Mutating a nanobody against a DjlA domain protein

The target was a co-chaperone DjlA N-terminal domain-containing protein from Flavobacteriaceae.

Target sequence: MKFNLAEKIAIVKAIDEVILADGYASQSELIFLSQLMEMLKFDSTLIEEARKTTGNEGLSIIKAMPDDKKKTLIVLLQEMAKADGKVDDNEIELIQQIISYIGVFRD

Starting nanobody, numbered sequentially: QVQLQESGGGLVQAGGSLRLSCAASGNVDDNYWFGWYRQAPGKEREFVAGILRGKTNYADSVKGRFTISRDNAKNTVYLQMNSLKPEDTAVYYCAALDLSTGDFYWGQGTQVTVSS

Predicted complex (target, then binder):
Amino acid sequence: MKFNLAEKIAIVKAIDEVILADGYASQSELIFLSQLMEMLKFDSTLIEEARKTTGNEGLSIIKAMPDDKKKTLIVLLQEMAKADGKVDDNEIELIQQIISYIGVFRD
Amino acid sequence: QVQLQESGGGLVQAGGSLRLSCAASGNVDDNYWFGWYRQAPGKEREFVAGILRGKTNYADSVKGRFTISRDNAKNTVYLQMNSLKPEDTAVYYCAALDLSTGDFYWGQGTQVTVSS
């Protein structure tokens, strides 16, 4: 397992926060989250735990992750966007928001 | 491997404009996200702007003033900075992310100083 429980909750929180940033989640964004959790083999109950977590707590955990775990998350987001055969504008925008949200990679 | 080289930094008056360039060398394609970050003295590096496949996003502090763009033929990413404020003073870093590998690359940075 590359992600521990706290990391899984934080990842789900970050994506849920990005999806709801303008106060509305589109159907495609909700499908994207569900597909990501299925690919990562995250238990669906993590959504409820994520909603109990503050965005600042989630962000701090993700920023503290080693770069190889952050790389793994990015590659999985890209694989998920490619898996539906066509990357639409909403998925591209969501991926960008996740990249900017999860923080700065440093050498 | 991708190498990034920033240029275009300098000293500018408040209210002025400056355009930063980031030349990318190596094999880049449309699976590369590009972005600009900045770091002011004593502060953490913060996100400024990003571009992926023609779609852009911006930090709230720069929306409406800064524009990121990409010229695929020149393999170059630009940051047009308008209506500059003293609080925009920072070292600006170009960044690239290969979405297929998760590999992340930084440029060396370029200084932008906005005088009042």

All structures and mutational effects described here came from computation rather than experiment.

1. L52->V + T56->H + G102->D was predicted to be severely damaging. Binder L52 had rested against target I92 and Q96, and G102 had grazed target K71, I74 and V75, but the mutant could not be placed reliably. Shortening the leucine or bringing a charge near hydrophobic residues may have hurt. The starting design was kept.

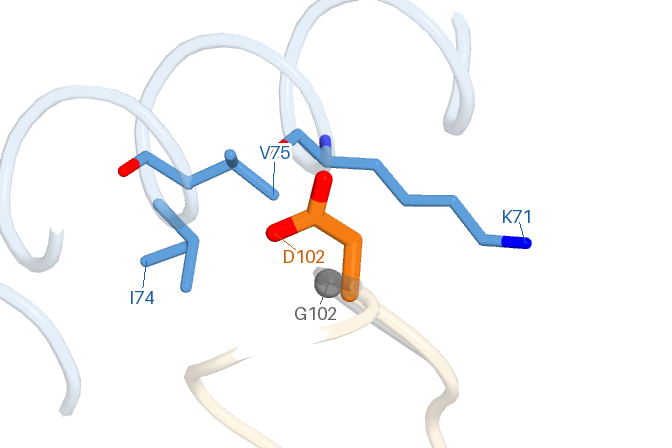
G102->D laid onto the earlier pose, with the old residue gray, the new one orange, and target K71, I74 and V75 blue. The close-ups each come from a single predicted structure, whose polar contacts are dashed; the text follows the consensus of the predictions, so the two can differ.

2. N31->S + L99->T + F104->S was predicted to be advantageous and became the best design so far. Binder residue 31 lost its hydrogen bond to target Q78, but T99 reached target I74 as well as Q78. Binder residue 104, formerly against target F105, now hydrogen-bonded to its backbone and touched target V104. These CDR3 gains plausibly outweighed the loss.

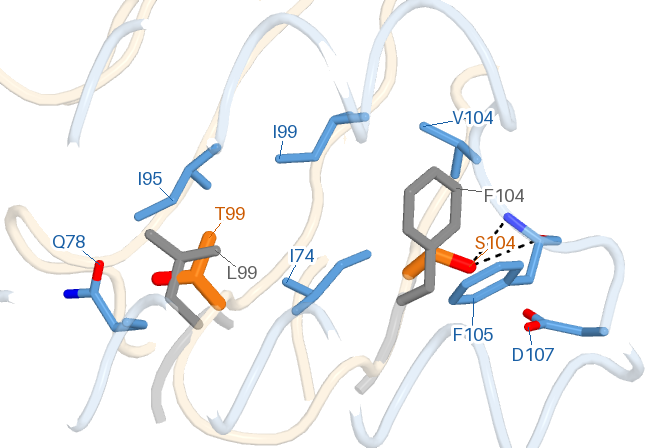
L99->T + F104->S with target I74, Q78, V104 and F105.

3. W33->S + A95->E had a negative predicted effect and was dropped. Binder E95 traded contact with target V104 for a salt bridge to target R106. Binder S33 still hydrogen-bonded to target Q96 but lost the ring's packing against target Q96, I99 and V104, and the pose shifted. The charge pair apparently could not compensate.

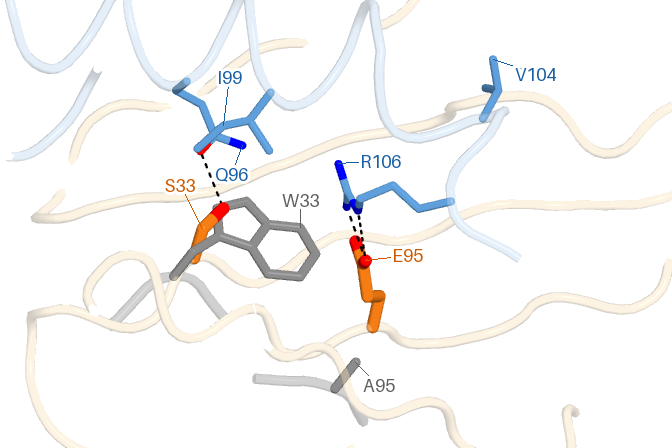
W33->S + A95->E with target Q96, I99, V104 and R106.

4. D103->W + Y105->E was predicted to be tolerated, but brought no gain and was not kept. Binder residue 103 gave up its salt bridge to target K71 without finding another steady partner, while E105 only brushed target V104 and R106. That bridge therefore seemed dispensable.

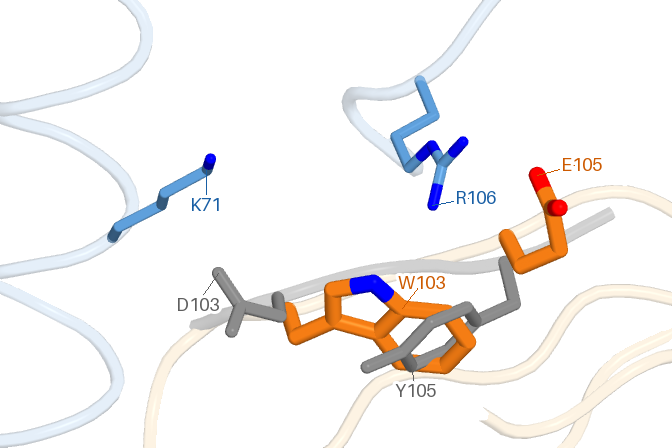
D103->W + Y105->E with target K71 and R106.

5. For G50->T + T99->V, the predicted effect was strongly negative. Binder G50 had sat just beside target Q96, and T99 against target I74 and Q78; afterwards no dependable complex emerged. Crowding at position 50 or loss of the hydroxyl at 99 could have been responsible.

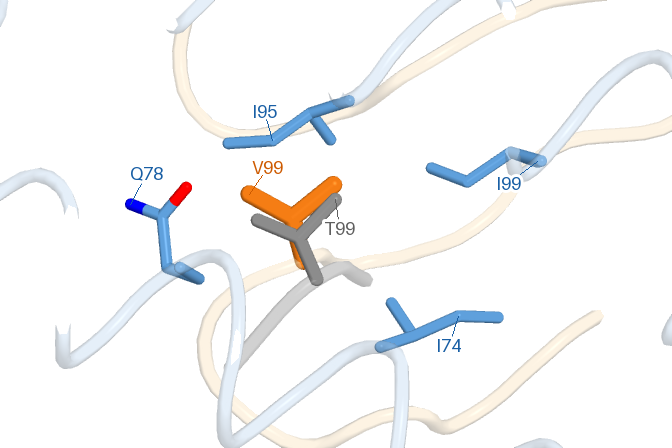
T99->V with target I74 and Q78.

6. L52->V + T99->W was predicted to be highly damaging, leaving the binding mode uncertain. Valine may have been too short to replace binder L52 against target I92 and I95, and tryptophan too bulky for the threonine's place beside target I74 and Q78.

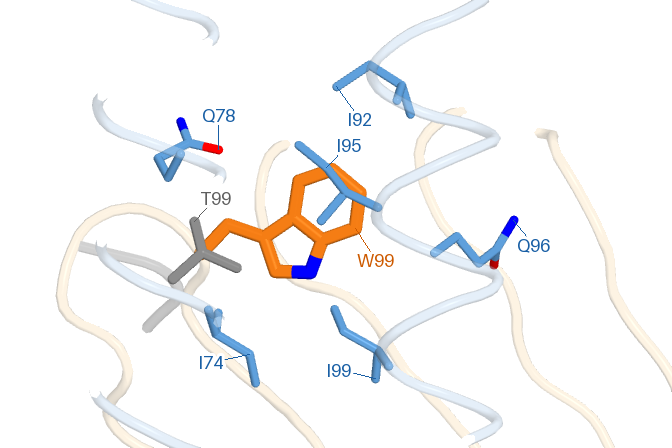
T99->W with target I74, Q78, I95 and I99.

7. S100->F + S104->F had a large negative predicted effect. Binder S100 had skimmed target V75, and S104 had bonded to the backbone of target F105, but the mutant found no convincing position. The starting design had accommodated phenylalanine at 104, so that residue alone was not an obvious explanation.

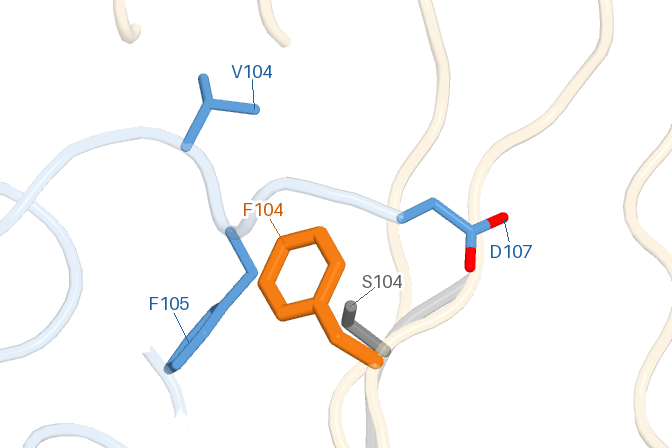
S104->F with target V104, F105 and D107.

8. T99->V + S104->L was predicted to be very damaging and yielded no trustworthy structure. Both mutations removed hydroxyls, one beside target Q78 and the other beside the backbone of target F105, suggesting that these spots preferred small polar side chains.

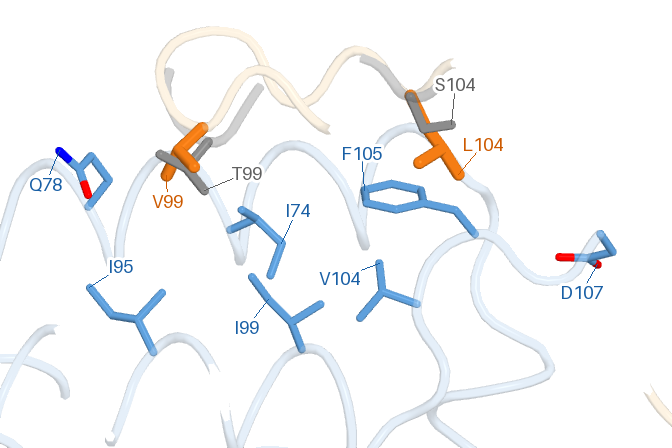
T99->V + S104->L with target I74, Q78, V104 and F105.

9. The predicted effect of N57->F + L97->I + T99->S was neutral, so design 2 remained the best design so far. Binder F57 spread from target Q96 to E93 and Q97. Binder I97 kept target I74, exchanged target I99 for V104, and made a backbone hydrogen bond to target Q78. Binder S99 loosened its hold on target Q78 and left I74, perhaps cancelling those gains.

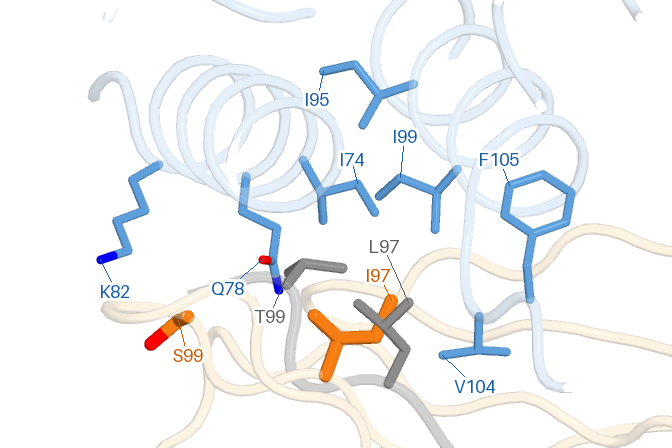
L97->I + T99->S with target I74, Q78, I99 and V104.

10. W33->Y + R53->I had a positive predicted effect, making this the best design so far. Binder Y33 preserved aromatic packing against target Q96, I99 and V104, while its hydrogen bond moved from target Q96 to S100. Binder I53 lost target V87 but stayed on I92, a natural partner for a nonpolar side chain. The pair prevailed although binder I51 and K55 lost backbone hydrogen bonds to target Q96.

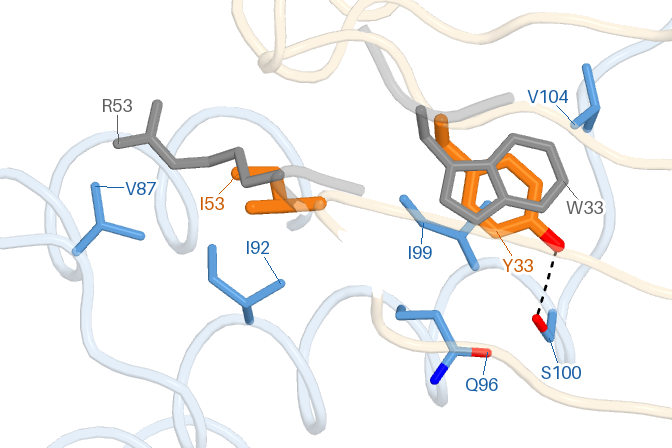
W33->Y + R53->I with target I92, Q96, I99, S100 and V104.

11. A95->L + L97->V + T99->F was predicted to be severely damaging, with no reliable placement. Binder A95 and L97 had together covered target I74, V104 and F105, and T99 had by now gained a hydrogen bond to target Q78. The replacements were all hydrophobic, so this patch probably required a matching shape as well.

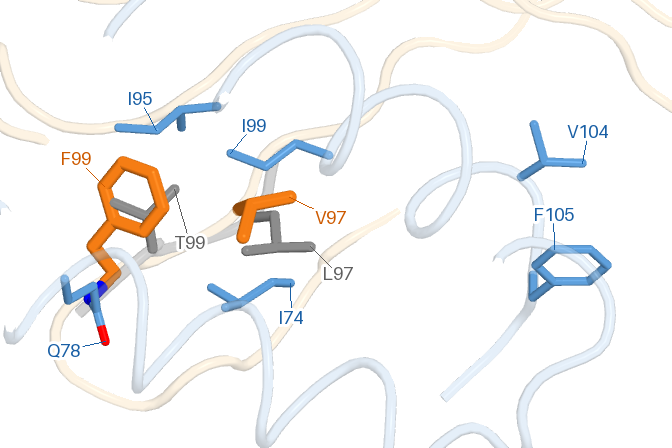
L97->V + T99->F with target I74, Q78, V104 and F105.

12. With T99->Y + G102->N, the predicted effect was sharply negative, and the complex could not be modelled with confidence. Tyrosine may have overfilled the threonine's site at target I74 and Q78, or asparagine may have crowded target K71 and V75, which the glycine had scarcely reached.

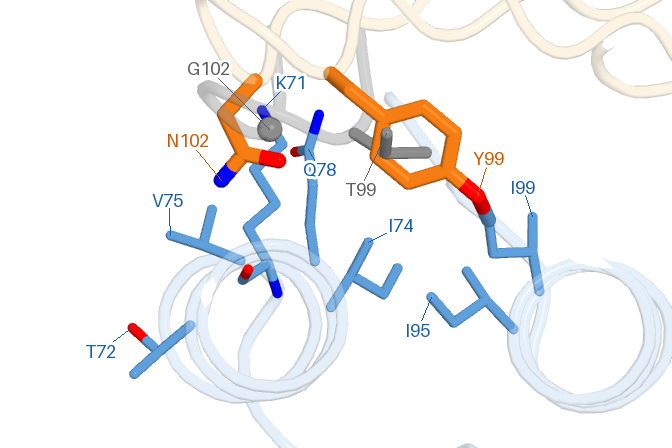
T99->Y + G102->N with target K71, I74, V75 and Q78.

13. L52->Y + G102->A was predicted to be advantageous and was carried forward as the best design so far. Binder Y52 met target I92, I95 and Q96, as leucine had, and A102 firmed up a marginal contact with target K71. A broader ring and an added methyl may have improved the fit, although binder T99 lost its hydrogen bond to target Q78.

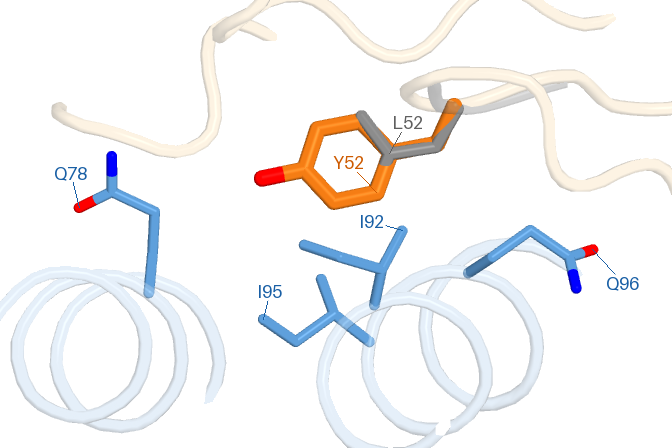
L52->Y with target I92, I95 and Q96.

14. T99->I + Y105->N had a strongly negative predicted effect and gave no credible pose. Binder Y105 had only grazed target V104, whereas T99 had pressed against target I74 and Q78. The larger, nonpolar isoleucine was thus the likelier cause, though it was not tested alone.

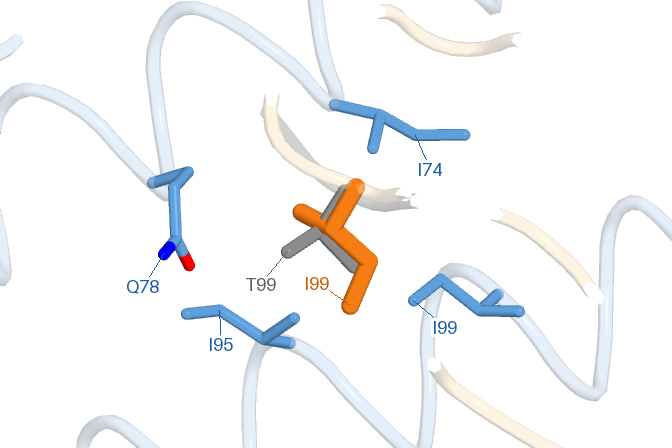
T99->I with target I74 and Q78.

15. L97->F + A102->P was predicted to be highly damaging. Binder P102 added target V75 to its contacts, and F97 gained target K71 but left V104. Binder Y33 and Y37 also lost target V104, including Y37's hydrogen bond to its backbone. The bulkier loop may have levered the nanobody away from that anchor.

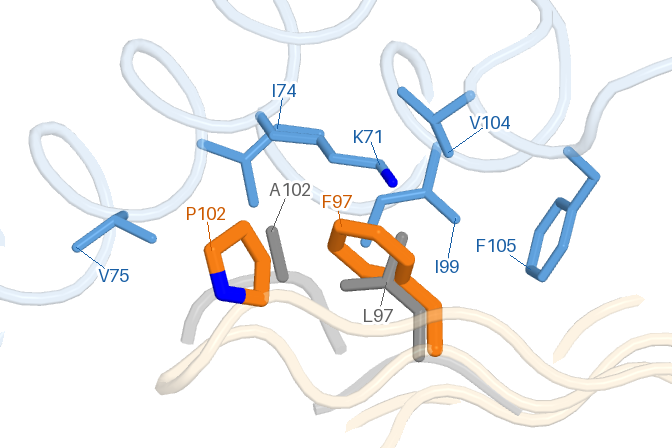
L97->F + A102->P with target K71, I74, V75 and V104.

16. For L97->F + S104->I, the predicted effect was heavily negative, and the pose became uncertain. The ring may have fitted poorly where binder L97 had nestled among target I74, I99, V104 and F105. Isoleucine may also have disrupted the hydrogen bond from binder S104 to the backbone of target F105.

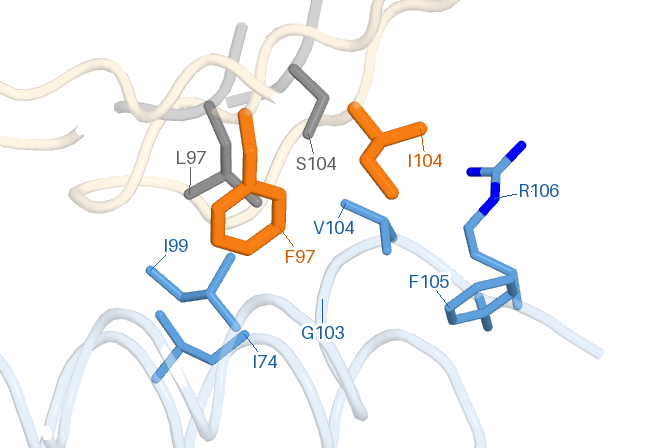
L97->F + S104->I with target I74, I99, V104 and F105.

17. Y52->R + T56->V + N57->T was predicted to be very damaging. Binder Y52 had covered target I92, I95 and Q96, N57 had met target Q96 and S100, and T56 had been peripheral. A charge beside the two isoleucines was plausibly unfavorable, but no dependable structure remained to show it.

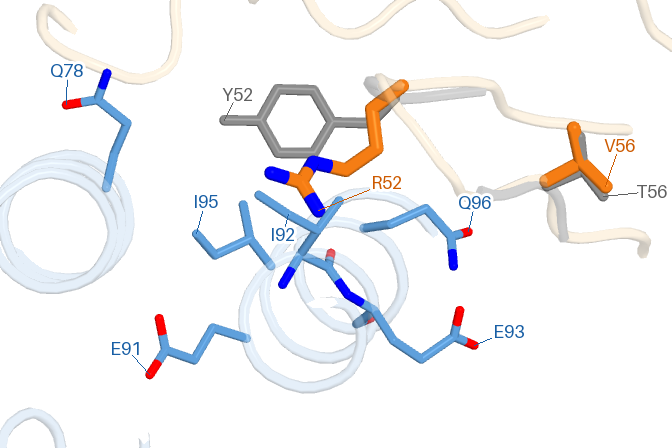
Y52->R + T56->V laid onto the earlier pose, with target I92, I95 and Q96.

18. Y52->W + K55->N had a large negative predicted effect. Binder W52 kept the tyrosine's partners and added target Q78, while N55 hydrogen-bonded to target Q96 but lost the lysine's salt bridge to target D89. Binder A95 left target V104, and Y37 lost its bond to that residue's backbone. These losses may have outweighed the new contacts.

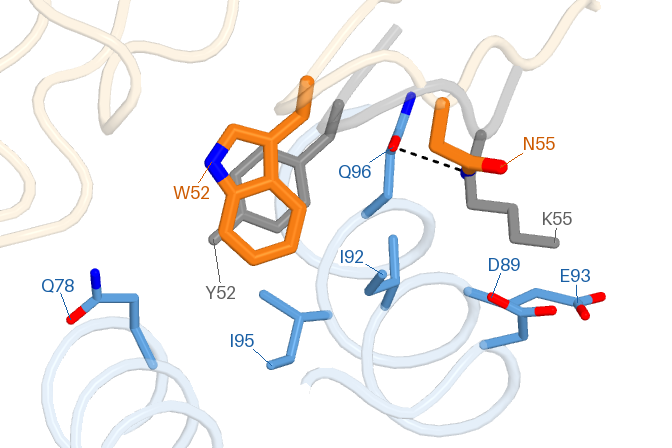
Y52->W + K55->N with target Q78, D89, I92 and Q96.

Design 13 was the best overall, with a confidently modelled interface and a large predicted advantage over the start. It carried N31->S + W33->Y + L52->Y + R53->I + L99->T + G102->A + F104->S.

Final sequence: QVQLQESGGGLVQAGGSLRLSCAASGNVDDSYYFGWYRQAPGKEREFVAGIYIGKTNYADSVKGRFTISRDNAKNTVYLQMNSLKPEDTAVYYCAALDTSTADSYWGQGTQVTVSS

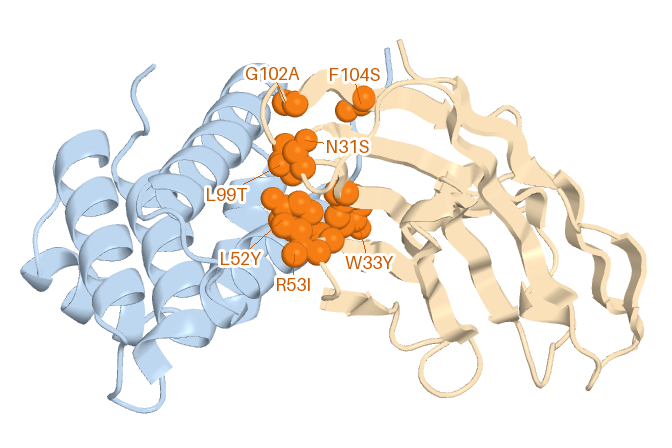
The final complex, with the target pale blue, the binder pale orange and the mutated side chains as orange spheres.

The predictions favored close coverage of two hydrophobic areas, although mutations always came in groups, so individual preferences remained inferences. Target I74, I99, V104 and F105 suited a medium aliphatic residue at binder position 97, alanine at 95 and an aromatic ring at 33, supported by framework Y37 and W106. Target I92 and I95 suited tyrosine at binder position 52, with isoleucine at 53 and a lysine at 55 reaching target D89.

Around these areas, the predictions favored small binder residues: threonine at 99 beside target I74 and Q78, alanine at 102 against target K71, and serine at 104 bonding to the backbone of target F105. They disfavored designs with aromatic or purely hydrophobic replacements at binder positions 99 and 104, phenylalanine at 97, or valine or arginine at 52, as well as those that pulled binder Y33 and Y37 away from target V104.